# Mutations in a minibinder against a pentapeptide repeat-containing protein

The target is a pentapeptide repeat-containing protein from Nostocales.

Target sequence: MRGADLRGSDLRGATLGQSCLEGADLSDADLRGAFLEEIFGNMDLTDANLMGAQVGIRDLRDAILCNTVMPDGSIRNDHC

Starting binder sequence: GIDFRAIKKSKHAEFLSFLKEAPGMKKDELIDRNAEMNAELVSLLYELEEEVESEEEEKELEELIEFFKSMQKAVHKRVQEILNN

Predicted complex (target, then binder):
Amino acid sequence: MRGADLRGSDLRGATLGQSCLEGADLSDADLRGAFLEEIFGNMDLTDANLMGAQVGIRDLRDAILCNTVMPDGSIRNDHC
Amino acid sequence: GIDFRAIKKSKHAEFLSFLKEAPGMKKDELIDRNAEMNAELVSLLYELEEEVESEEEEKELEELIEFFKSMQKAVHKRVQEILNN
Repeated sequence: MRGADLRGSDLRGATLGQSCLEGADLSDADLRGAFLEEIFGNMDLTDANLMGAQVGIRDLRDAILCNTVMPDGSIRNDHC
Repeated sequence: GIDFRAIKKSKHAEFLSFLKEAPGMKKDELIDRNAEMNAELVSLLYELEEEVESEEEEKELEELIEFFKSMQKAVHKRVQEILNN
């Protein structure tokens, strides 16, 4: 599932592994409370909601963050 | 200073209370409340990272982080069991 198109998906509470998320387009996805296993690469998290998601902040360092709700509920706009 | 033991005890009780209530929740409520609880923990950890001043406090913070990760993983597993039933 590398490079998966998950735009606008309702992934609340989901468990998502490394192979699902490398290079994935998660723009507009609802990831509240999701468990994101392992380090992820070039994900697109534009307009995604990660409130309460279980992911390390370092695991998001290569992701696109534009209007992205982070696990603590704050908003990052690094790439816009 | 920071009372790491009190924080750990308070949050452990919160985890246990959630686990007790979880089977009776509607699916959307279960997910939303777990997400809210997780977000509060992340916010707390960021605040504590700004407050720690000594190597001893940094070690205690690392232990608290590992405790929270363990409990969050257990809670997530339980939530998945309920959602798949």

All structures and binding effects described here are computed, not measured.

## Helix 2 opposite target Arg12 and Arg32

The mutations considered first are p.Asp28Asn and p.Ala35Gly, which together greatly worsen predicted binding relative to the starting design. In that parent, binder Asp28 forms a salt bridge with target Arg12, and binder Ala35 rests against target Arg32. The mutant cannot be placed reliably on the target. Asparagine removes the charge, while glycine removes a methyl group and tends to loosen a helix, so either could be responsible.

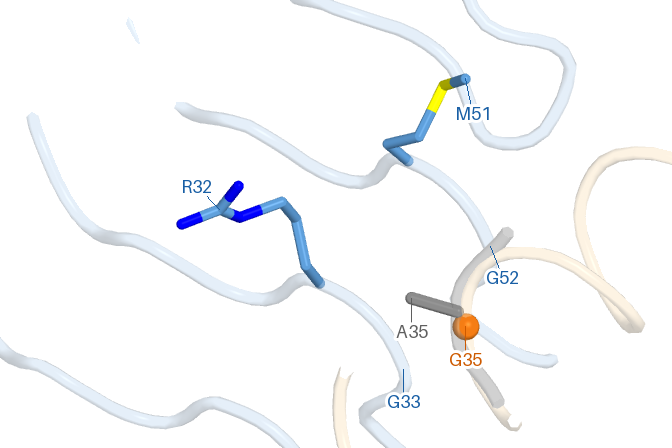
Binder p.Ala35Gly near target Arg32, Gly33, Met51 and Gly52, with the old side chain in gray, the new one in orange and target residues in blue. In every panel, a dashed line is a polar contact in that particular model; some don't hold up in repeat predictions, and the text doesn't count them.

A design carrying p.Asp32Tyr and p.Ala35Phe is predicted to bind far less well than the parent. Binder Asp32, which also pairs with target Arg12, loses its charge, and the small Ala35 becomes an aromatic ring. No dependable complex emerges. Lost electrostatic attraction and crowding near target Arg32 are both plausible causes.

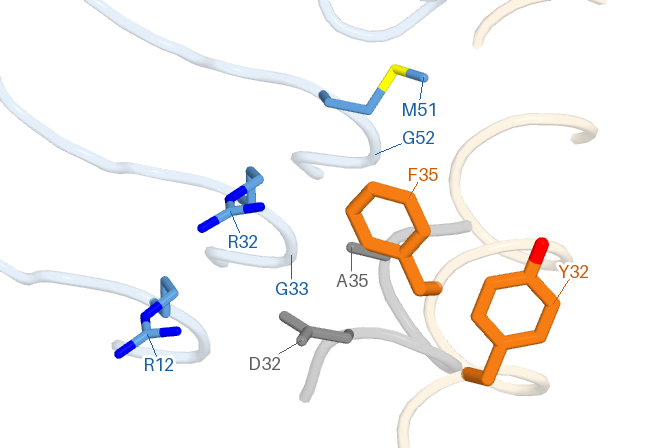
Binder p.Ala35Phe and p.Asp32Tyr near target Arg12, Arg32 and Met51.

## The target's Asp72 loop and the binder's helix 3

The pair p.Ala39Phe and p.Lys73Tyr severely impairs predicted binding. In the parent, binder Ala39 on helix 2 lies against target Met51 and Asp72, whereas Lys73 on helix 3 only grazes target Gln54. The mutant's binding mode is uncertain. A ring may not fit in the space alanine occupies, although a contribution from Tyr73 cannot be excluded.

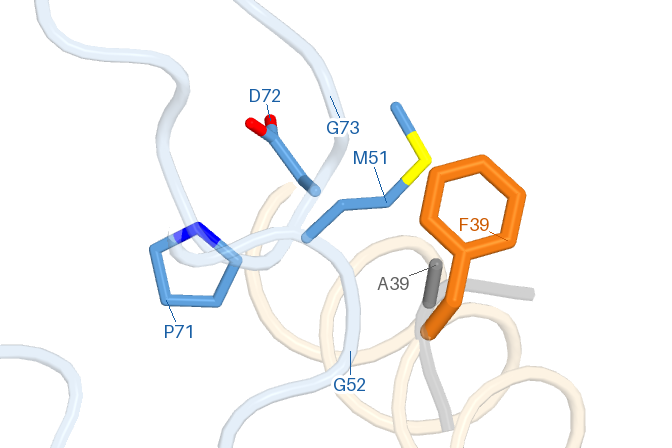
Binder p.Ala39Phe near target Met51, Pro71 and Asp72.

The p.Ser43Ala design is expected to bind about as well as the parent and is not retained. Serine and alanine at this helix 2 position both make only marginal contact with target Asp72, suggesting that the hydroxyl contributes little.

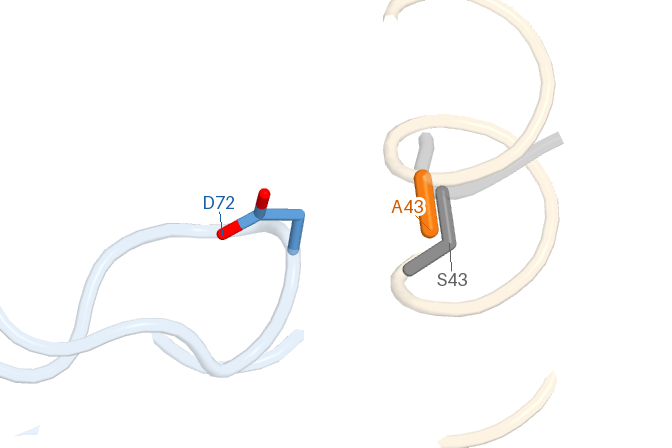
Binder p.Ser43Ala near target Asp72.

For p.Gln72Met, the predicted consequence is improved binding, and this design becomes the parent. Binder Met72 on helix 3 preserves both the backbone hydrogen bond to target Gln54 and the close side-chain contact with it. The neighboring binder Lys73 also gains a backbone hydrogen bond to Gln54. Methionine has a reach similar to glutamine's without a polar amide to desolvate, which may let the helix settle more closely.

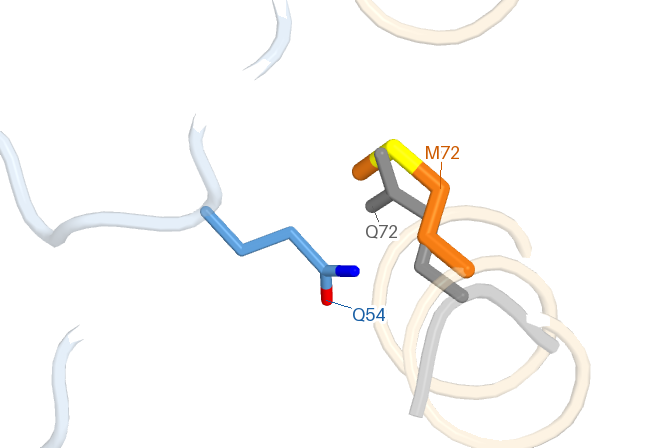
Binder p.Gln72Met beside target Gln54.

With p.Gln80Lys, modelled binding falls far below that of the parent. Binder Gln80, near the end of helix 3, hydrogen-bonds to the backbone of target Gly13, whereas lysine bonds to target Thr15 instead. The new bond is apparently a poor substitute, and a positive charge may be unwelcome on a surface that includes target Arg12.

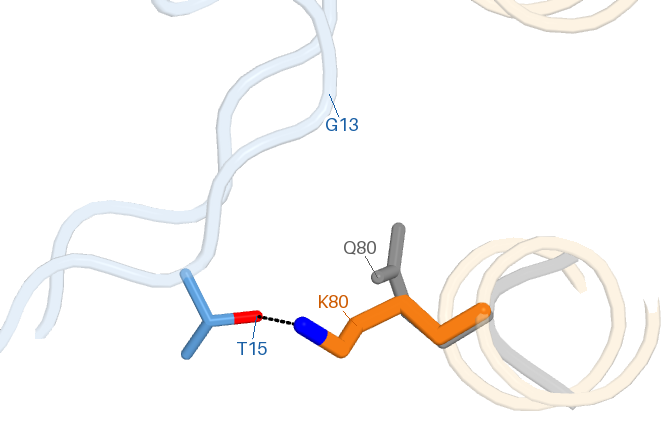
Binder p.Gln80Lys near target Gly13 and Thr15.

## Along the binding face of helix 2

Combining p.Asp28Ser with p.Ala39Ser strongly weakens predicted binding. Binder Ser28 has no persistent contact with the target, so this position's salt bridge to Arg12 is gone. Binder Ser39 exchanges alanine's nonpolar contact with target Asp72 for a hydrogen bond to that residue's backbone. The lost charge pair and the added hydroxyl at a close contact could each be costly.

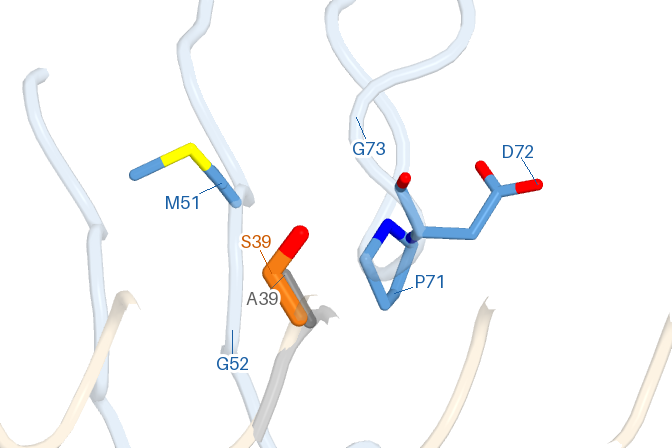
Binder p.Ala39Ser near target Met51, Pro71 and Asp72.

The p.Asn38Phe design is expected to bind much worse. Binder Asn38 sits against target Gly52 and hydrogen-bonds to its backbone, an interaction suited to a compact amide. Phenylalanine is larger and cannot make that bond, which may explain why no reliable arrangement of the complex is found.

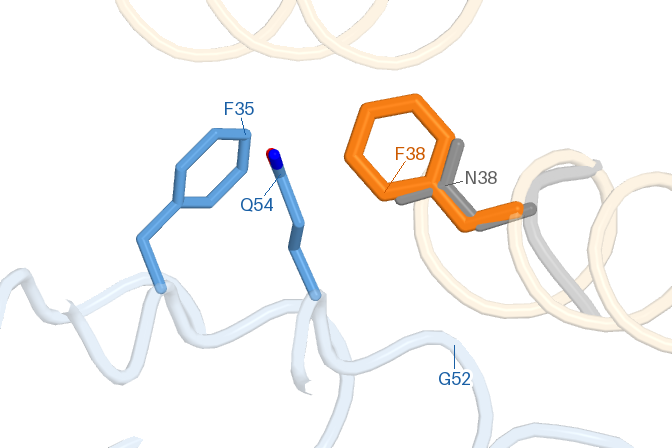
Binder p.Asn38Phe near target Phe35, Gly52 and Gln54.

In the case of p.Ala39Gly, predicted binding deteriorates sharply. The methyl group that meets target Asp72 is removed, and the binder's placement becomes uncertain. This single mutation shows that alanine matters here in the model, presumably because it both fills a small space and stabilizes the helix.

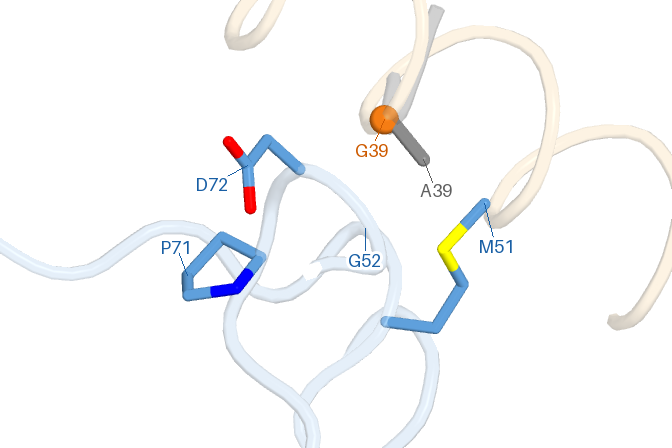
Binder p.Ala39Gly near target Met51, Pro71 and Asp72.

The design bearing p.Ile31Ala and p.Ala35Met falls far short of the parent in computed binding, and its position on the target is unresolved. Shortening binder Ile31 removes nonpolar surface that lies against target Arg12, while Met35 adds bulk opposite target Arg32. A gap at one site or crowding at the other could account for the result.

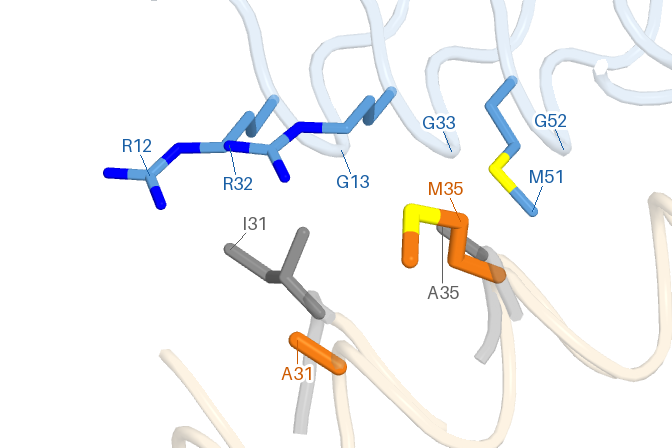
Binder p.Ala35Met and p.Ile31Ala near target Arg12, Arg32 and Met51.

The mutation p.Tyr46His strengthens predicted binding and joins Met72 in the parent. Binder Tyr46 simply leans against target Asp72, whereas histidine keeps that contact and adds a hydrogen bond. The shorter ring probably puts a donor in a better position for the acidic residue. The gain comes despite binder Val42 losing contact with target Pro71.

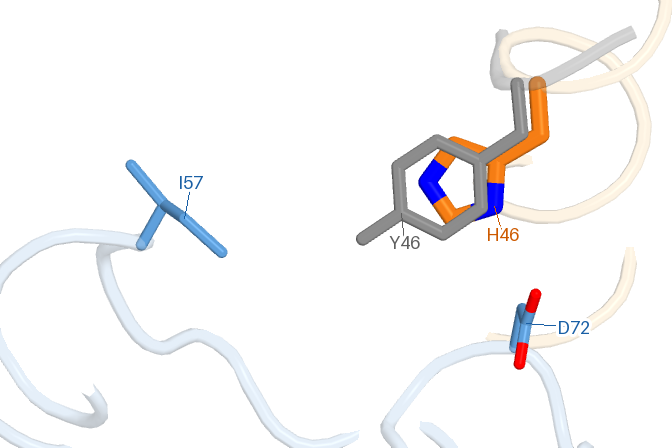
Binder p.Tyr46His near target Ile57 and Asp72.

The p.Val42Ile design is expected to bind about equally well, so the parent is unchanged. Binder Val42 now touches target Asp72, and the extra carbon of isoleucine extends the contact to Pro71. Recovering this contact does not by itself yield a clear benefit.

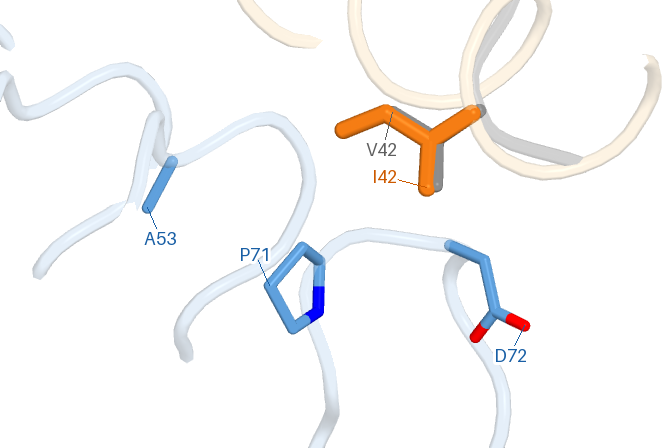
Binder p.Val42Ile near target Ala53, Pro71 and Asp72.

## Helix 3 and the helix 2 positions facing target Asp72

The predicted effect of p.Val75Ser is weaker binding. Neither valine nor serine at this helix 3 position engages the target consistently, and binder Asp32 even gains a salt bridge with target Arg32. The contacts therefore do not explain the loss. Valine may instead support the binder's own hydrophobic packing.

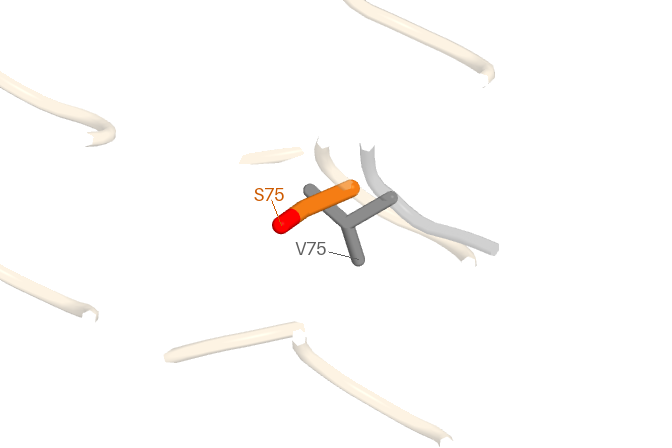
Binder p.Val75Ser, with no target residue close enough to be drawn.

Carrying p.Met72Ser, the binder is predicted to perform far below the parent. Binder Ser72 retains the backbone hydrogen bond to target Gln54 but loses the side-chain packing, and binder Lys73 loses its backbone bond to Gln54. Taken with the glutamine and methionine designs, this suggests that position 72 needs length to lie against Gln54 and does best when that length is nonpolar.

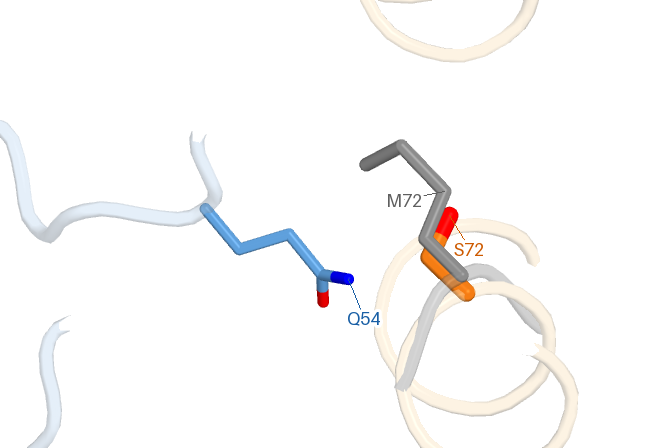
Binder p.Met72Ser beside target Gln54.

Together, p.Val42Ile and p.Lys59Arg improve predicted binding, and both are carried into the new parent. Binder Ile42 again reaches target Pro71 as well as Asp72. Binder position 59, on helix 3, stays clear of the target as either lysine or arginine. Because Ile42 alone is neutral, Arg59 appears to contribute, on its own or in combination, but the contacts do not show how.

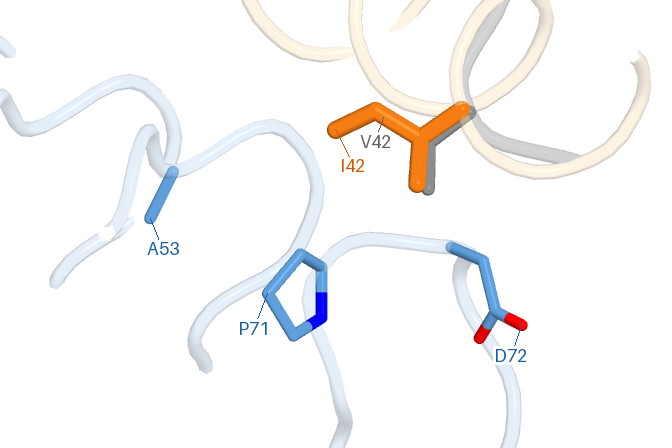
Binder p.Val42Ile near target Ala53, Pro71 and Asp72.

In this background, p.Ser43Ala is expected to bind much like the parent and is not adopted. Binder position 43 still only brushes target Asp72. Binder Ala39 loses its contact with Asp72, without an evident overall cost.

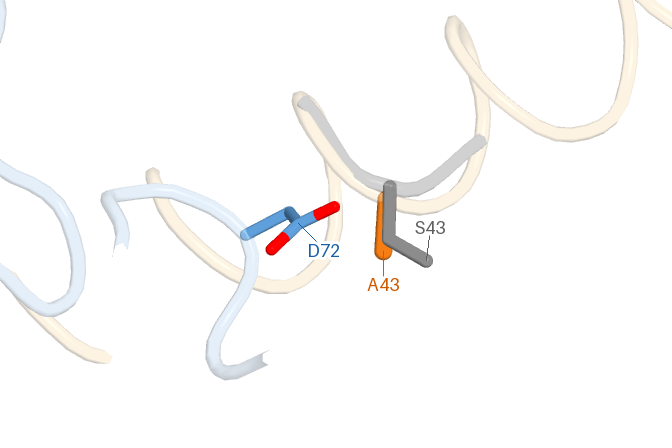
Binder p.Ser43Ala near target Asp72.

## Positions on helices 2 and 1

For p.Asn38Asp with p.His46Tyr, the prediction is a large loss of binding, with no trustworthy model of the complex. Binder Asp38 lacks the amide donor that likely bonds asparagine to the backbone of target Gly52, and Tyr46 undoes the mutation that added a hydrogen bond to target Asp72. Since earlier Tyr46 designs do form a defined complex, Asp38 is the stronger suspect, though it is not tested alone.

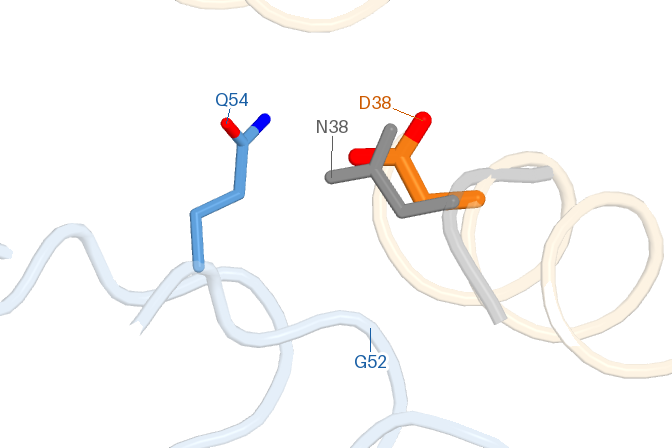
Binder p.Asn38Asp near target Gly52 and Gln54.

A design with p.Asp28Leu and p.Ala35Ser underperforms the parent in predicted binding. Binder Leu28 only skims target Arg12, and the salt bridges to that arginine from both Asp28 and Asp32 disappear. In the parent, binder Ala35 contacts target Arg32 and Met51. Ser35 stays against Arg32 and hydrogen-bonds to the Met51 backbone, while binder Glu36 gains contact with Met51. These additions apparently fail to offset the lost charge pairing, although the two mutations cannot be separated.

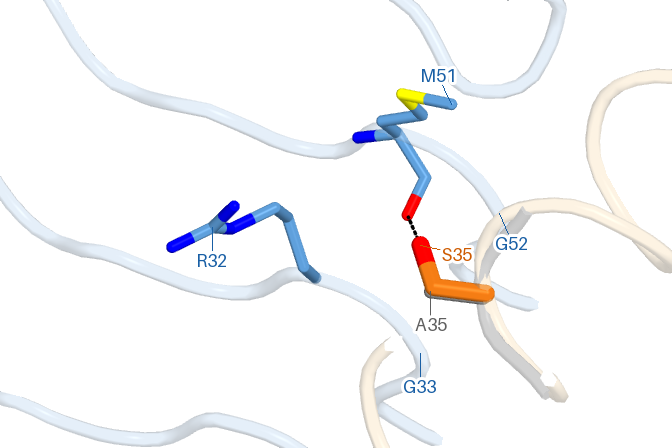
Binder p.Ala35Ser near target Arg32, Gly33, Met51 and Gly52.

The mutation p.Ser10Ala leaves predicted binding essentially unchanged and is not kept. Binder position 10 lies on helix 1, and neither residue has a lasting contact with the target, consistent with the neutral result.

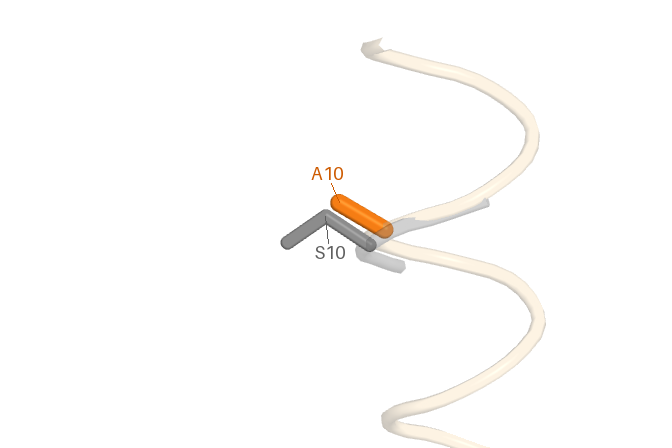
Binder p.Ser10Ala, with no target residue close enough to be drawn.

## The resulting complex

The best design overall carries p.Val42Ile, p.Tyr46His, p.Lys59Arg and p.Gln72Met. It is predicted to bind far better than the starting design, and its interface is modelled with confidence.

Final binder sequence: GIDFRAIKKSKHAEFLSFLKEAPGMKKDELIDRNAEMNAELISLLHELEEEVESEEEERELEELIEFFKSMMKAVHKRVQEILNN

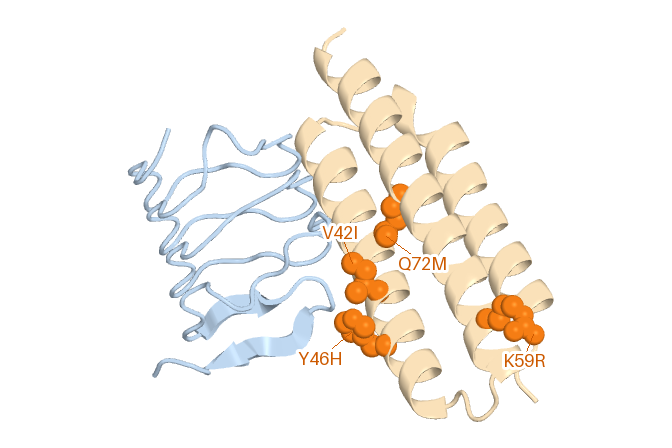
The whole final complex, with the target in pale blue, the binder in pale orange and the side chains that differ from the start as orange spheres.

## What the target asks of a binder

The predictions favor a binder that lays helices 2 and 3 across the target's loops. At one end of helix 2, acidic side chains complement the target's arginines: binder Asp28 pairs with Arg12, Asp32 pairs with Arg12 and Arg32, and Ile31 supplies nonpolar contact with Arg12. Every design that alters these binder residues fares worse, although each also carries a second mutation.

The middle of helix 2 appears to need compact side chains. Alanine is favored at binder position 35, against target Arg32 and Met51, and at position 39, against target Met51 and Asp72. Glycine at 39 is strongly disfavored, while the evidence against the other replacements at these sites comes from paired mutations. Binder position 38 favors asparagine, which bonds to the backbone of target Gly52, over an aromatic ring and probably over an acid. Farther along, a branched nonpolar residue at binder position 42 meets target Pro71 and Asp72, and histidine at 46 hydrogen-bonds to Asp72.

On helix 3, the predictions favor the long, nonpolar Met72 against target Gln54, with the backbones of binder residues 72 and 73 bonding to it. Binder Gln80 is best kept for its bond to the backbone of target Gly13. Binder His76 bonds to target Thr15 and, like Lys73, rests against target Phe35, but its importance is untested. Serine at binder position 72 or 75 and lysine at 80 are to be avoided, whereas positions 10 and 43 accept serine or alanine. A new hydrogen bond or salt bridge does not by itself signal better predicted binding, and the favorable interface mutations here preserve the contacts their positions already make.